# Designing a minibinder for 6-phosphogluconolactonase

The target is 6-phosphogluconolactonase from Bacteroidota.

Target sequence: MKITIGDTVEETLENTARYFVDTAVRNIDKKGSFSVALSGGSSPKKVYEILASKYAMALDWKKVHFFFGDERYVPQDHADSNYLMAKKTLFTPLAIHPSQVYAVDTSLEPAAAAAAYTQTIEKFFNGEKSALI

Starting binder: RRIVGAIVEFESDNGSLAVVINANETGDSPDPDIMPNIFPDDPNLELDSSILEPSRDGDKTTVEVRFDGEVYTIEFTEDAVRVYDEDGNLVEEQ

Folding the sequences together gives this model.
């Protein structure tokens, strides 16, 4: 367990982006891919902007798989969607392919959406393990 | 020195979690923006890890975190960041 302190909001955002990049590079070097669960909010948006600009060339973005740790129960094209925010600030600027993005199906009822998303996560990791064996 | 933000990193053999806490950008009061980042090597870590609802009492922000089946409490203030296990033991501090 480690704590990194920021003396400004901007320093904390930069520290977060650097942590993301360092973690991604280690995982890509070690196992050929990197999986991350994204969040909503104003701090994640600013971090994504830093990643897509300053760190656009810092790692092999084709090897990243994006999941969502939380999502609002709204359509994916809604202004409050975490998917839409990530698409505008991160995926489109980096030319992330849709096959790399595992969005929550918000057209389903909330409990069904959560269950389908759990199955999506499990299927991804089971497929990865099978390919490595 | 005034603490404005922190990254609290949790690691296990199954993956990692980073909790990002930032003070309010307006500076009127600490109102942390919680940003969980789960880097799973195992789907059970993704499914078993979450941030519980944060609370605030004056200038102290408390975030409960479930990571790899364990519960932790993060206390964030201008003077210190502290992490406690579910038994109330201090396990990390800055």
């Amino acid at each position: 367990m480690k704590i990194t302190i920021g003396d400004t909001v901007e320093e904390t955002l930069e520290n977060t982006a650097r942590y993301f990049v360092d973690t991604a590079v280690r995982n890509i070097d070690k196992k050929g891919s990197f999986s991350v669960a994204l969040s909503g909010g104003s701090s994640p948006k600013k971090v994504y902007e830093i990643l897509a600009s300053k760190y656009a060339m810092a790692l092999d973005w084709k090897k990243v798989h994006f999941f969502f740790g939380d999502e609002r129960y709204v359509p994916q094209d809604h202004a409050d969607s975490n998917y839409l925010m990530a698409k505008k600030t991160l995926f489109t600027p980096l030319a992330i392919h849709p096959s790399q993005v595992y969005a929550v199906d918000t057209s389903l009822e909330p409990a069904a959406a959560a269950a389908a998303y759990t199955q999506t996560i499990e299927k991804f990791f089971n497929g990865e393990k099978s390919a490595l064996i | 020195r005034r603490i404005v933000g922190a990254i609290v990193e949790f690691e296990s053999d199954n993956g990692s979690l980073a909790v990002v806490i930032n003070a309010n950008e307006t500076g009127d009061s600490p109102d942390p923006d919680i940003m969980p980042n789960i880097f799973p090597d195992d789907p059970n870590l993704e499914l078993d890890s979450s941030i519980l609802e944060p609370s605030r009492d004056g200038d102290k922000t408390t975030v409960e975190v479930r990571f790899d089946g364990e519960v932790y409490t993060i206390e964030f203030t201008e003077d210190a960041v502290r992490v406690y296990d579910e038994d109330g033991n201090l396990v990390e501090e800055q």

All structures and binding outcomes here are computer predictions, not measurements.

## Around the target's first strand and helix

Problem: What do p.Ile3Thr in the binder's opening loop and p.Tyr72Lys in strand 6 do?

Solution: Predicted binding is about the same, so the starting design stays. The new side chains still touch target Ile5 and Met1, respectively. Binder Arg1 loses its salt bridge to target Asp7 at no evident cost.

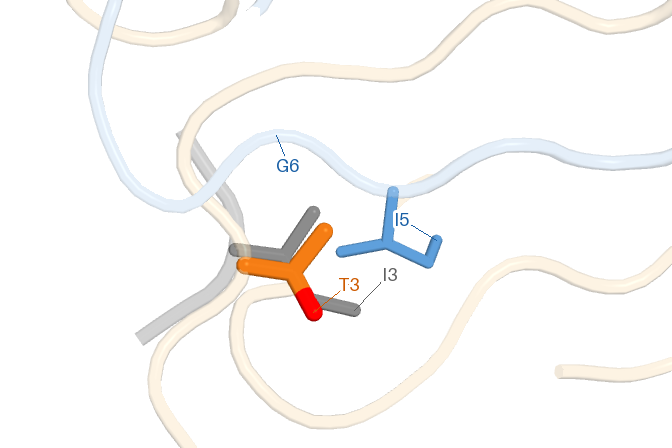
Binder p.Ile3Thr beside target Ile5 and Gly6, with the old side chain gray, the new orange and target residues blue. Only one of the repeated predictions is pictured each time, with dashes for its possible hydrogen bonds; the text counts only contacts that most of the models share.

Problem: How does a candidate with p.Ala6Ser in strand 1 and p.Glu92Phe in strand 8 fare?

Solution: It is a poorer predicted binder and is dropped. Both positions keep their neighbors, while binder Arg1 and Val91 lose contact with target Asp7 and Met1, respectively. Neither replacement can be blamed alone.

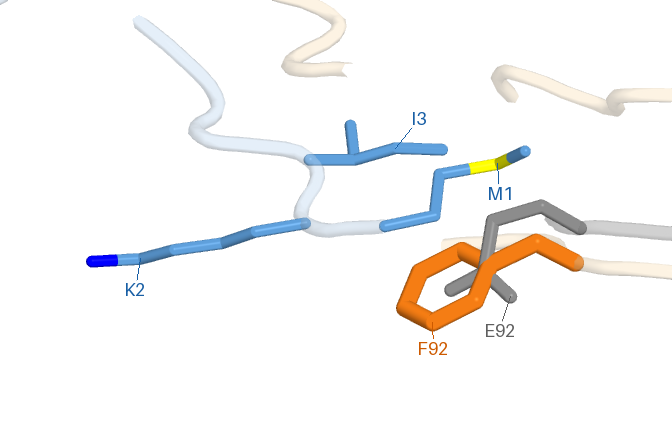
Binder p.Glu92Phe beside target Met1, Lys2 and Ile3.

Problem: What follows from p.Asn22Ile in strand 2 and p.Gln94Asn in strand 8?

Solution: A better predicted binder results, and both replacements carry forward. Binder Ile22 trades a hydrogen bond to target Thr12 for packing against Val9, Thr12 and Leu13, a largely nonpolar patch that plausibly suits isoleucine. Binder Asn94 preserves the glutamine's contacts.

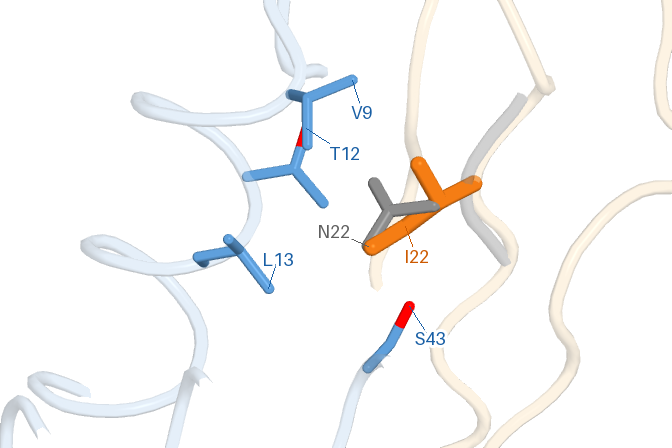
Binder p.Asn22Ile beside target Val9, Thr12 and Leu13.

Problem: How do p.Val4Ala in the opening loop and p.Val20Lys and p.Ile21Met in strand 2 affect the best design so far?

Solution: They make it a poorer predicted binder and are discarded. Binder Ala4 no longer reaches target Asp7 or Val9, and Lys20 brings a charge against target Thr12 and Thr16. Either may outweigh the lysine's new hydrogen bond to target Ser43.

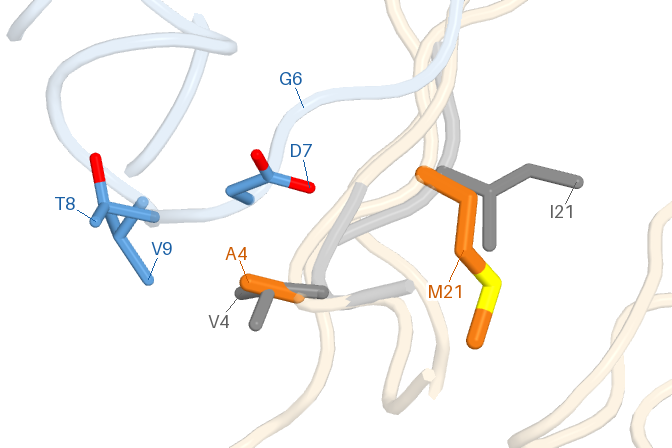
Binder p.Val4Ala and p.Ile21Met with target Gly6 through Val9.

## The binder's third strand and helix

Problem: What comes of p.Asp42Glu in a loop and p.Leu47Tyr in the helix?

Solution: Predicted binding hardly moves, and neither is kept. Binder Glu42 retains the salt bridge to target Lys129. Binder Tyr47 adds a hydrogen bond to target Thr118's backbone, but binder Glu46 loses target Ile121.

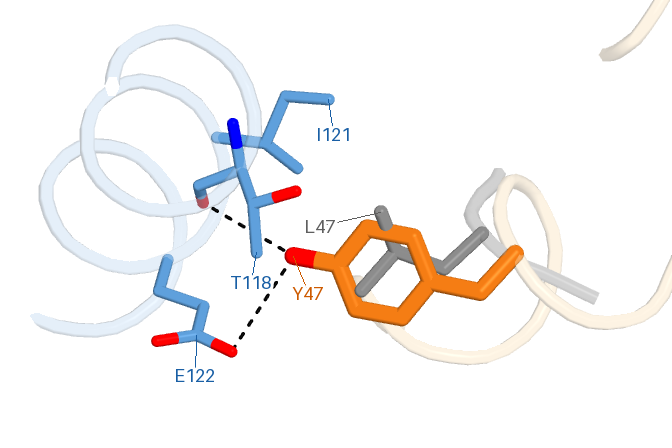
Binder p.Leu47Tyr beside target Thr118, Ile121 and Glu122.

Problem: What if strand 3 takes p.Asp33Ser, p.Ile38Trp and p.Phe39Trp?

Solution: The candidate is a comparable predicted binder and is not adopted. Hydrogen bonds to target Ser43 and Ala37 vanish, and binder residue 39 leaves target Tyr19, Phe20, Thr23, Phe34 and Val36 for Lys31. The contacts do not explain this tolerance.

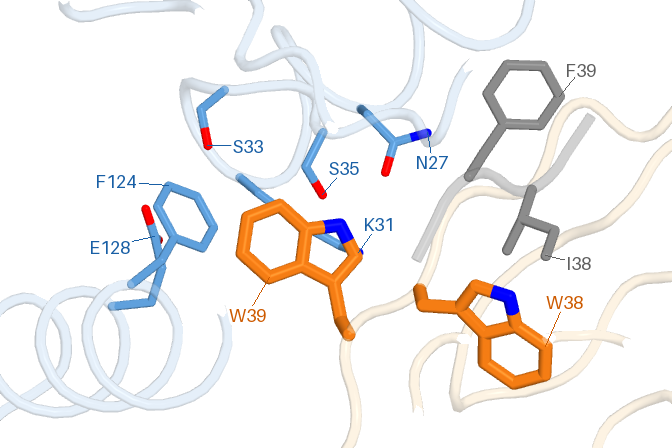
Binder p.Phe39Trp and p.Ile38Trp near target Lys31 and Ser35, with the old binder superimposed on the new pose.

## The paired strands and their flanks

Problem: How do p.Ala6Phe and p.Ile7Lys in strand 1 fare?

Solution: Predicted binding stays level, so neither is retained. Binder Phe6 gains packing with target Ile5 and Lys7 with target Tyr19, perhaps offset by the lost backbone hydrogen bond between binder Val4 and target Gly6.

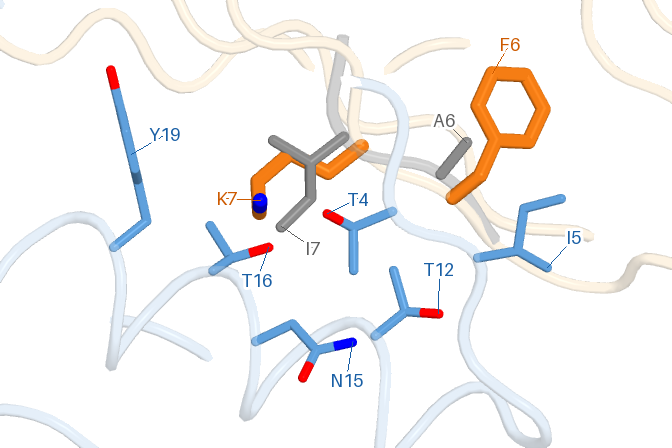
Binder p.Ile7Lys and p.Ala6Phe beside target Ile5, Asn15, Thr16 and Tyr19.

Problem: What about p.Ile3Phe in the opening loop with p.Glu93Tyr in strand 8?

Solution: This is a poorer predicted binder, and it is set aside. Binder Phe3 still meets target Ile5, and Tyr93 only grazes the target. Binder Asn94 loses its hydrogen bond to target Ile3, though that need not be the cause.

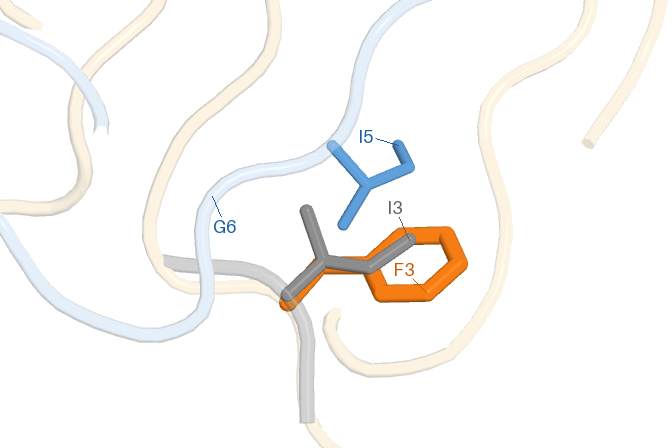
Binder p.Ile3Phe beside target Ile5 and Gly6.

Problem: What happens with p.Glu9Ala in strand 1 and p.Glu46Arg in the helix?

Solution: The prediction is much the same, and neither stays. Binder Ala9 loses packing against target Lys2 but keeps their backbone hydrogen bond, which needs no side chain. Binder residue 46 shifts from target Ile121 to Thr118.

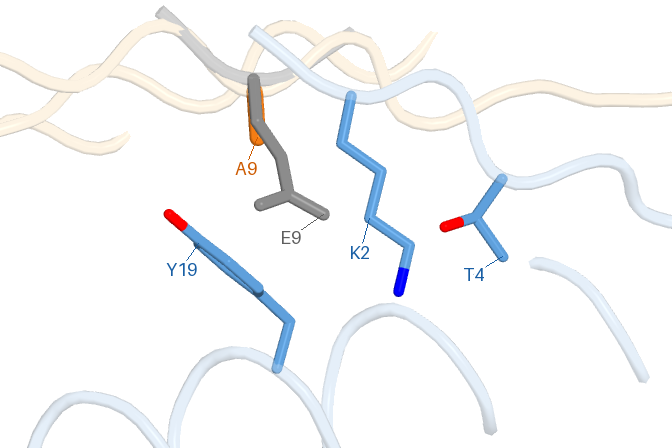
Binder p.Glu9Ala beside target Lys2, Thr4 and Tyr19.

Problem: How does p.Ile3Leu in the opening loop do alongside p.Ile21Ala in strand 2?

Solution: The pair gives a poorer predicted binder and is dropped. Local contacts persist, but others go, including binder Val81 against target Ile5 and binder Leu47 against target Thr118. The effect may be indirect.

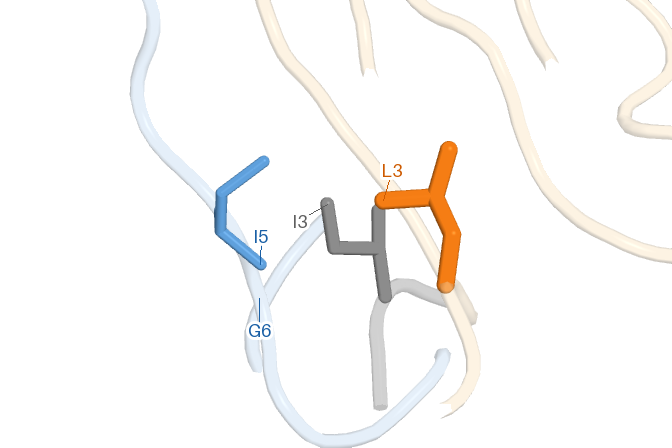
Binder p.Ile3Leu beside target Ile5 and Gly6.

Problem: What if p.Val20Lys in strand 2 comes with p.Val4Thr in the opening loop?

Solution: The candidate is a poorer predicted binder and is discarded. Binder Thr4 loses valine's packing and its backbone bond to target Gly6, while Lys20 lies against target Thr16, Ser43 and nonpolar Val47. Both valines have again changed together, so either could matter.

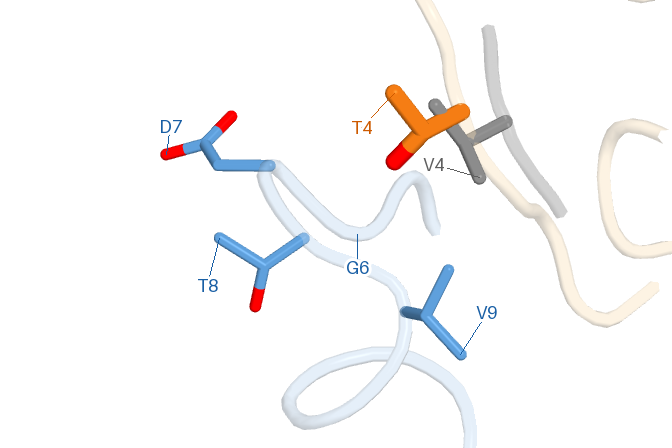
Binder p.Val4Thr beside target Gly6 through Val9.

Problem: What do p.Ile7Gln in strand 1 and p.Asn37Leu in strand 3 bring?

Solution: They yield a better predicted binder, now the best design so far. Binder Gln7 exchanges packing with target Asn15 and Thr16 for hydrogen bonds to Thr16 and contact with Tyr19. Binder Leu37 only brushes the target, but Pro40 gains target Val36, and binder Glu46 gains target Ala37 and Phe67. Either replacement could be responsible.

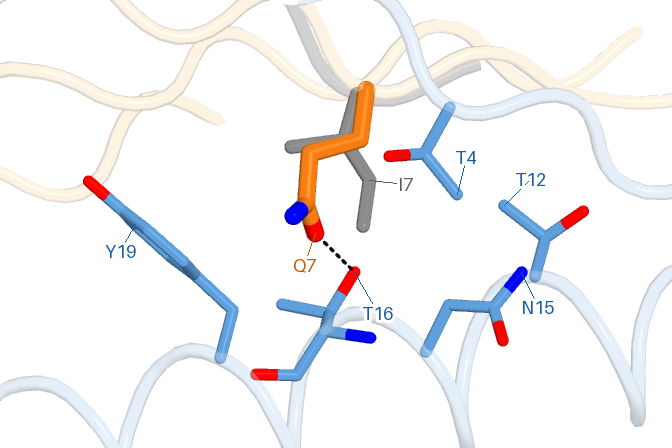
Binder p.Ile7Gln beside target Asn15, Thr16 and Tyr19.

## Around target Tyr19 and the sheet edge

Problem: How do p.Phe39Tyr in strand 3 and p.Tyr72Ile in strand 6 fare?

Solution: A poorer predicted binder results, and neither is kept. Both positions retain their partners, though binder Gln7 and Met35 each lose an interaction with target Thr16. The added hydroxyl may sit badly among target Phe20, Phe34 and Val36.

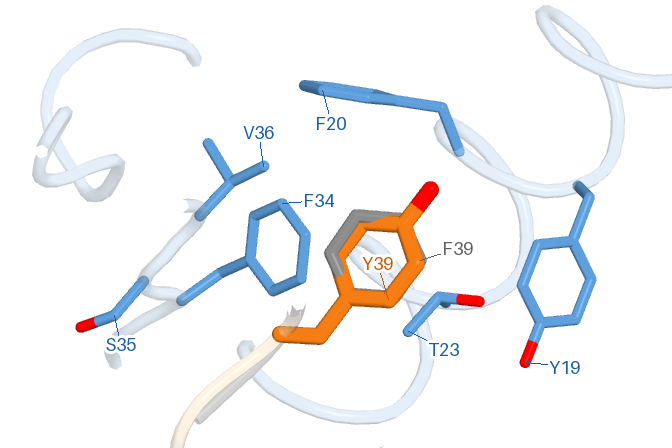
Binder p.Phe39Tyr beside target Tyr19, Phe20, Phe34 and Val36.

Problem: What does p.Gln7Glu in strand 1 do with p.Ile3Phe in the opening loop?

Solution: The candidate is a poorer predicted binder and is dropped. Contacts at both positions are unchanged and offer no explanation. Phenylalanine at binder position 3 has now accompanied two setbacks, though glutamate's charge could also contribute.

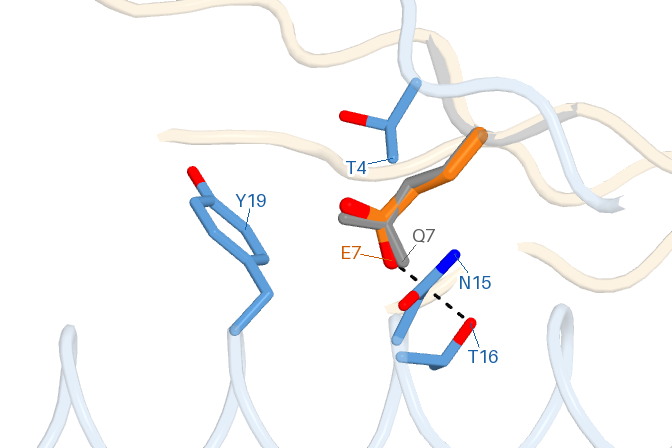
Binder p.Gln7Glu beside target Thr4, Thr16 and Tyr19.

Problem: What comes of p.Arg2His and p.Asn94Ser, at opposite ends of the binder chain?

Solution: Predicted binding is essentially unchanged, and neither is adopted. Binder residue 2 remains peripheral. Binder Ser94 keeps target Ile5 but loses the hydrogen bond to target Ile3, suggesting that bond is dispensable.

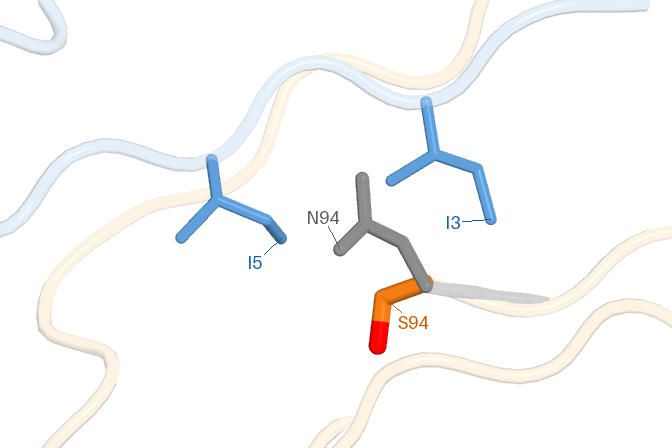
Binder p.Asn94Ser beside target Ile3 and Ile5.

Problem: What about p.Glu9Asp in strand 1 with the loop replacement p.Asp42Glu?

Solution: This is a similar predicted binder, so the best design so far stands. Binder Asp9 keeps its backbone bond to target Lys2 without the packing, and Glu42 loses the salt bridge to target Lys129. Neither lost contact appears essential.

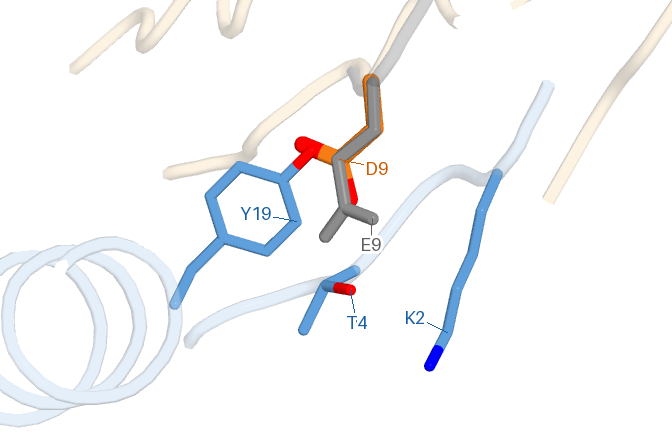
Binder p.Glu9Asp beside target Lys2, Thr4 and Tyr19.

Problem: What follows from p.Val8Ala in strand 1 and p.Asp33Pro in strand 3?

Solution: They make a poorer predicted binder and are discarded. Binder Ala8 loses target Ile3, and Pro33 gives up the hydrogen bond to target Ser43. Serine lost that bond in an earlier, neutral candidate, so reduced packing or proline's rigid backbone seems the likelier cause.

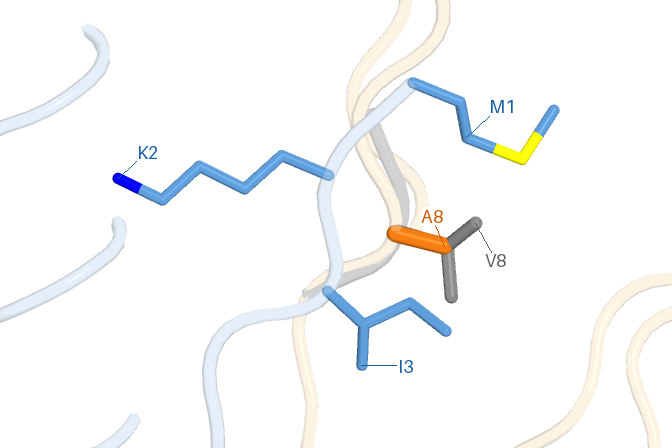
Binder p.Val8Ala beside target Met1, Lys2 and Ile3.

Problem: How do p.Gln7Leu, p.Met35Ser and p.Val83Ile, in strands 1, 3 and 7, fare?

Solution: The candidate is a better predicted binder, and all three are kept. Binder Leu7 swaps side-chain hydrogen bonds for packing along target Asn15 and Thr16, retaining Tyr19. The larger binder Ile83 reaches target Ile3 as well as Met1, while Ser35 keeps only target Pro44. Binder Glu11 and Ser16 gain hydrogen bonds to target Tyr19. Better nonpolar fit may contribute, but no replacement is isolated.

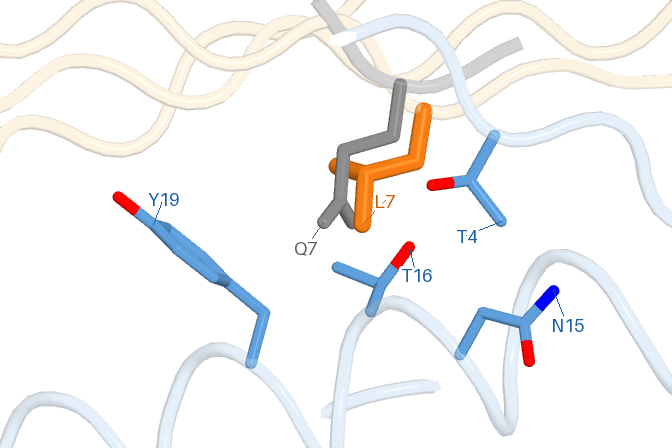
Binder p.Gln7Leu beside target Asn15, Thr16 and Tyr19.

## The whole interface

The best design overall is: RRIVGALVEFESDNGSLAVVIIANETGDSPDPDISPLIFPDDPNLELDSSILEPSRDGDKTTVEVRFDGEVYTIEFTEDAVRIYDEDGNLVEEN

It carries p.Ile7Leu, p.Asn22Ile, p.Met35Ser, p.Asn37Leu, p.Val83Ile and p.Gln94Asn. It is a far better predicted binder than the start, with a confidently modelled interface.

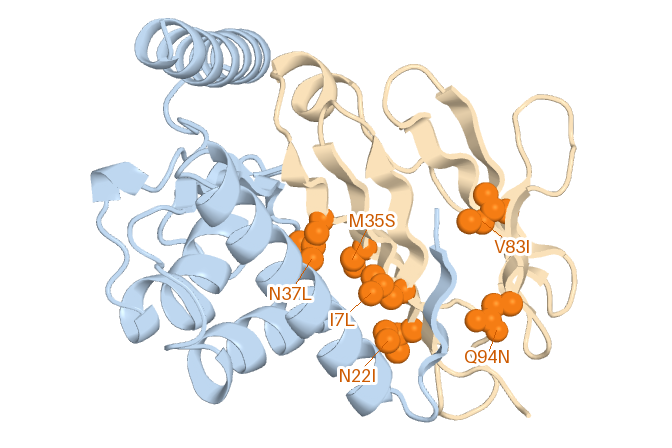
The final complex, with the target pale blue, the binder pale orange and side chains differing from the start as orange spheres.

The predictions favor backbone pairing of binder positions 5, 7 and 9 with target Gly6, Thr4 and Lys2, surrounded by nonpolar packing. Binder Ile22 covers target Val9 and Leu13, binder Leu7 lies along the same helix, binder Ile83 meets target Met1 and Ile3, and binder Leu37 reaches target Leu38 and Tyr48. Binder Phe39 occupies the patch around target Phe20 and Phe34, while positions 9, 42 and 94 tolerate some variation.

Since replacements always come in groups, the cautions are tentative. The predictions favor keeping binder Val4, Val8 and Val20, and avoiding phenylalanine or leucine at position 3, lysine at 20, proline at 33 and tyrosine at 39.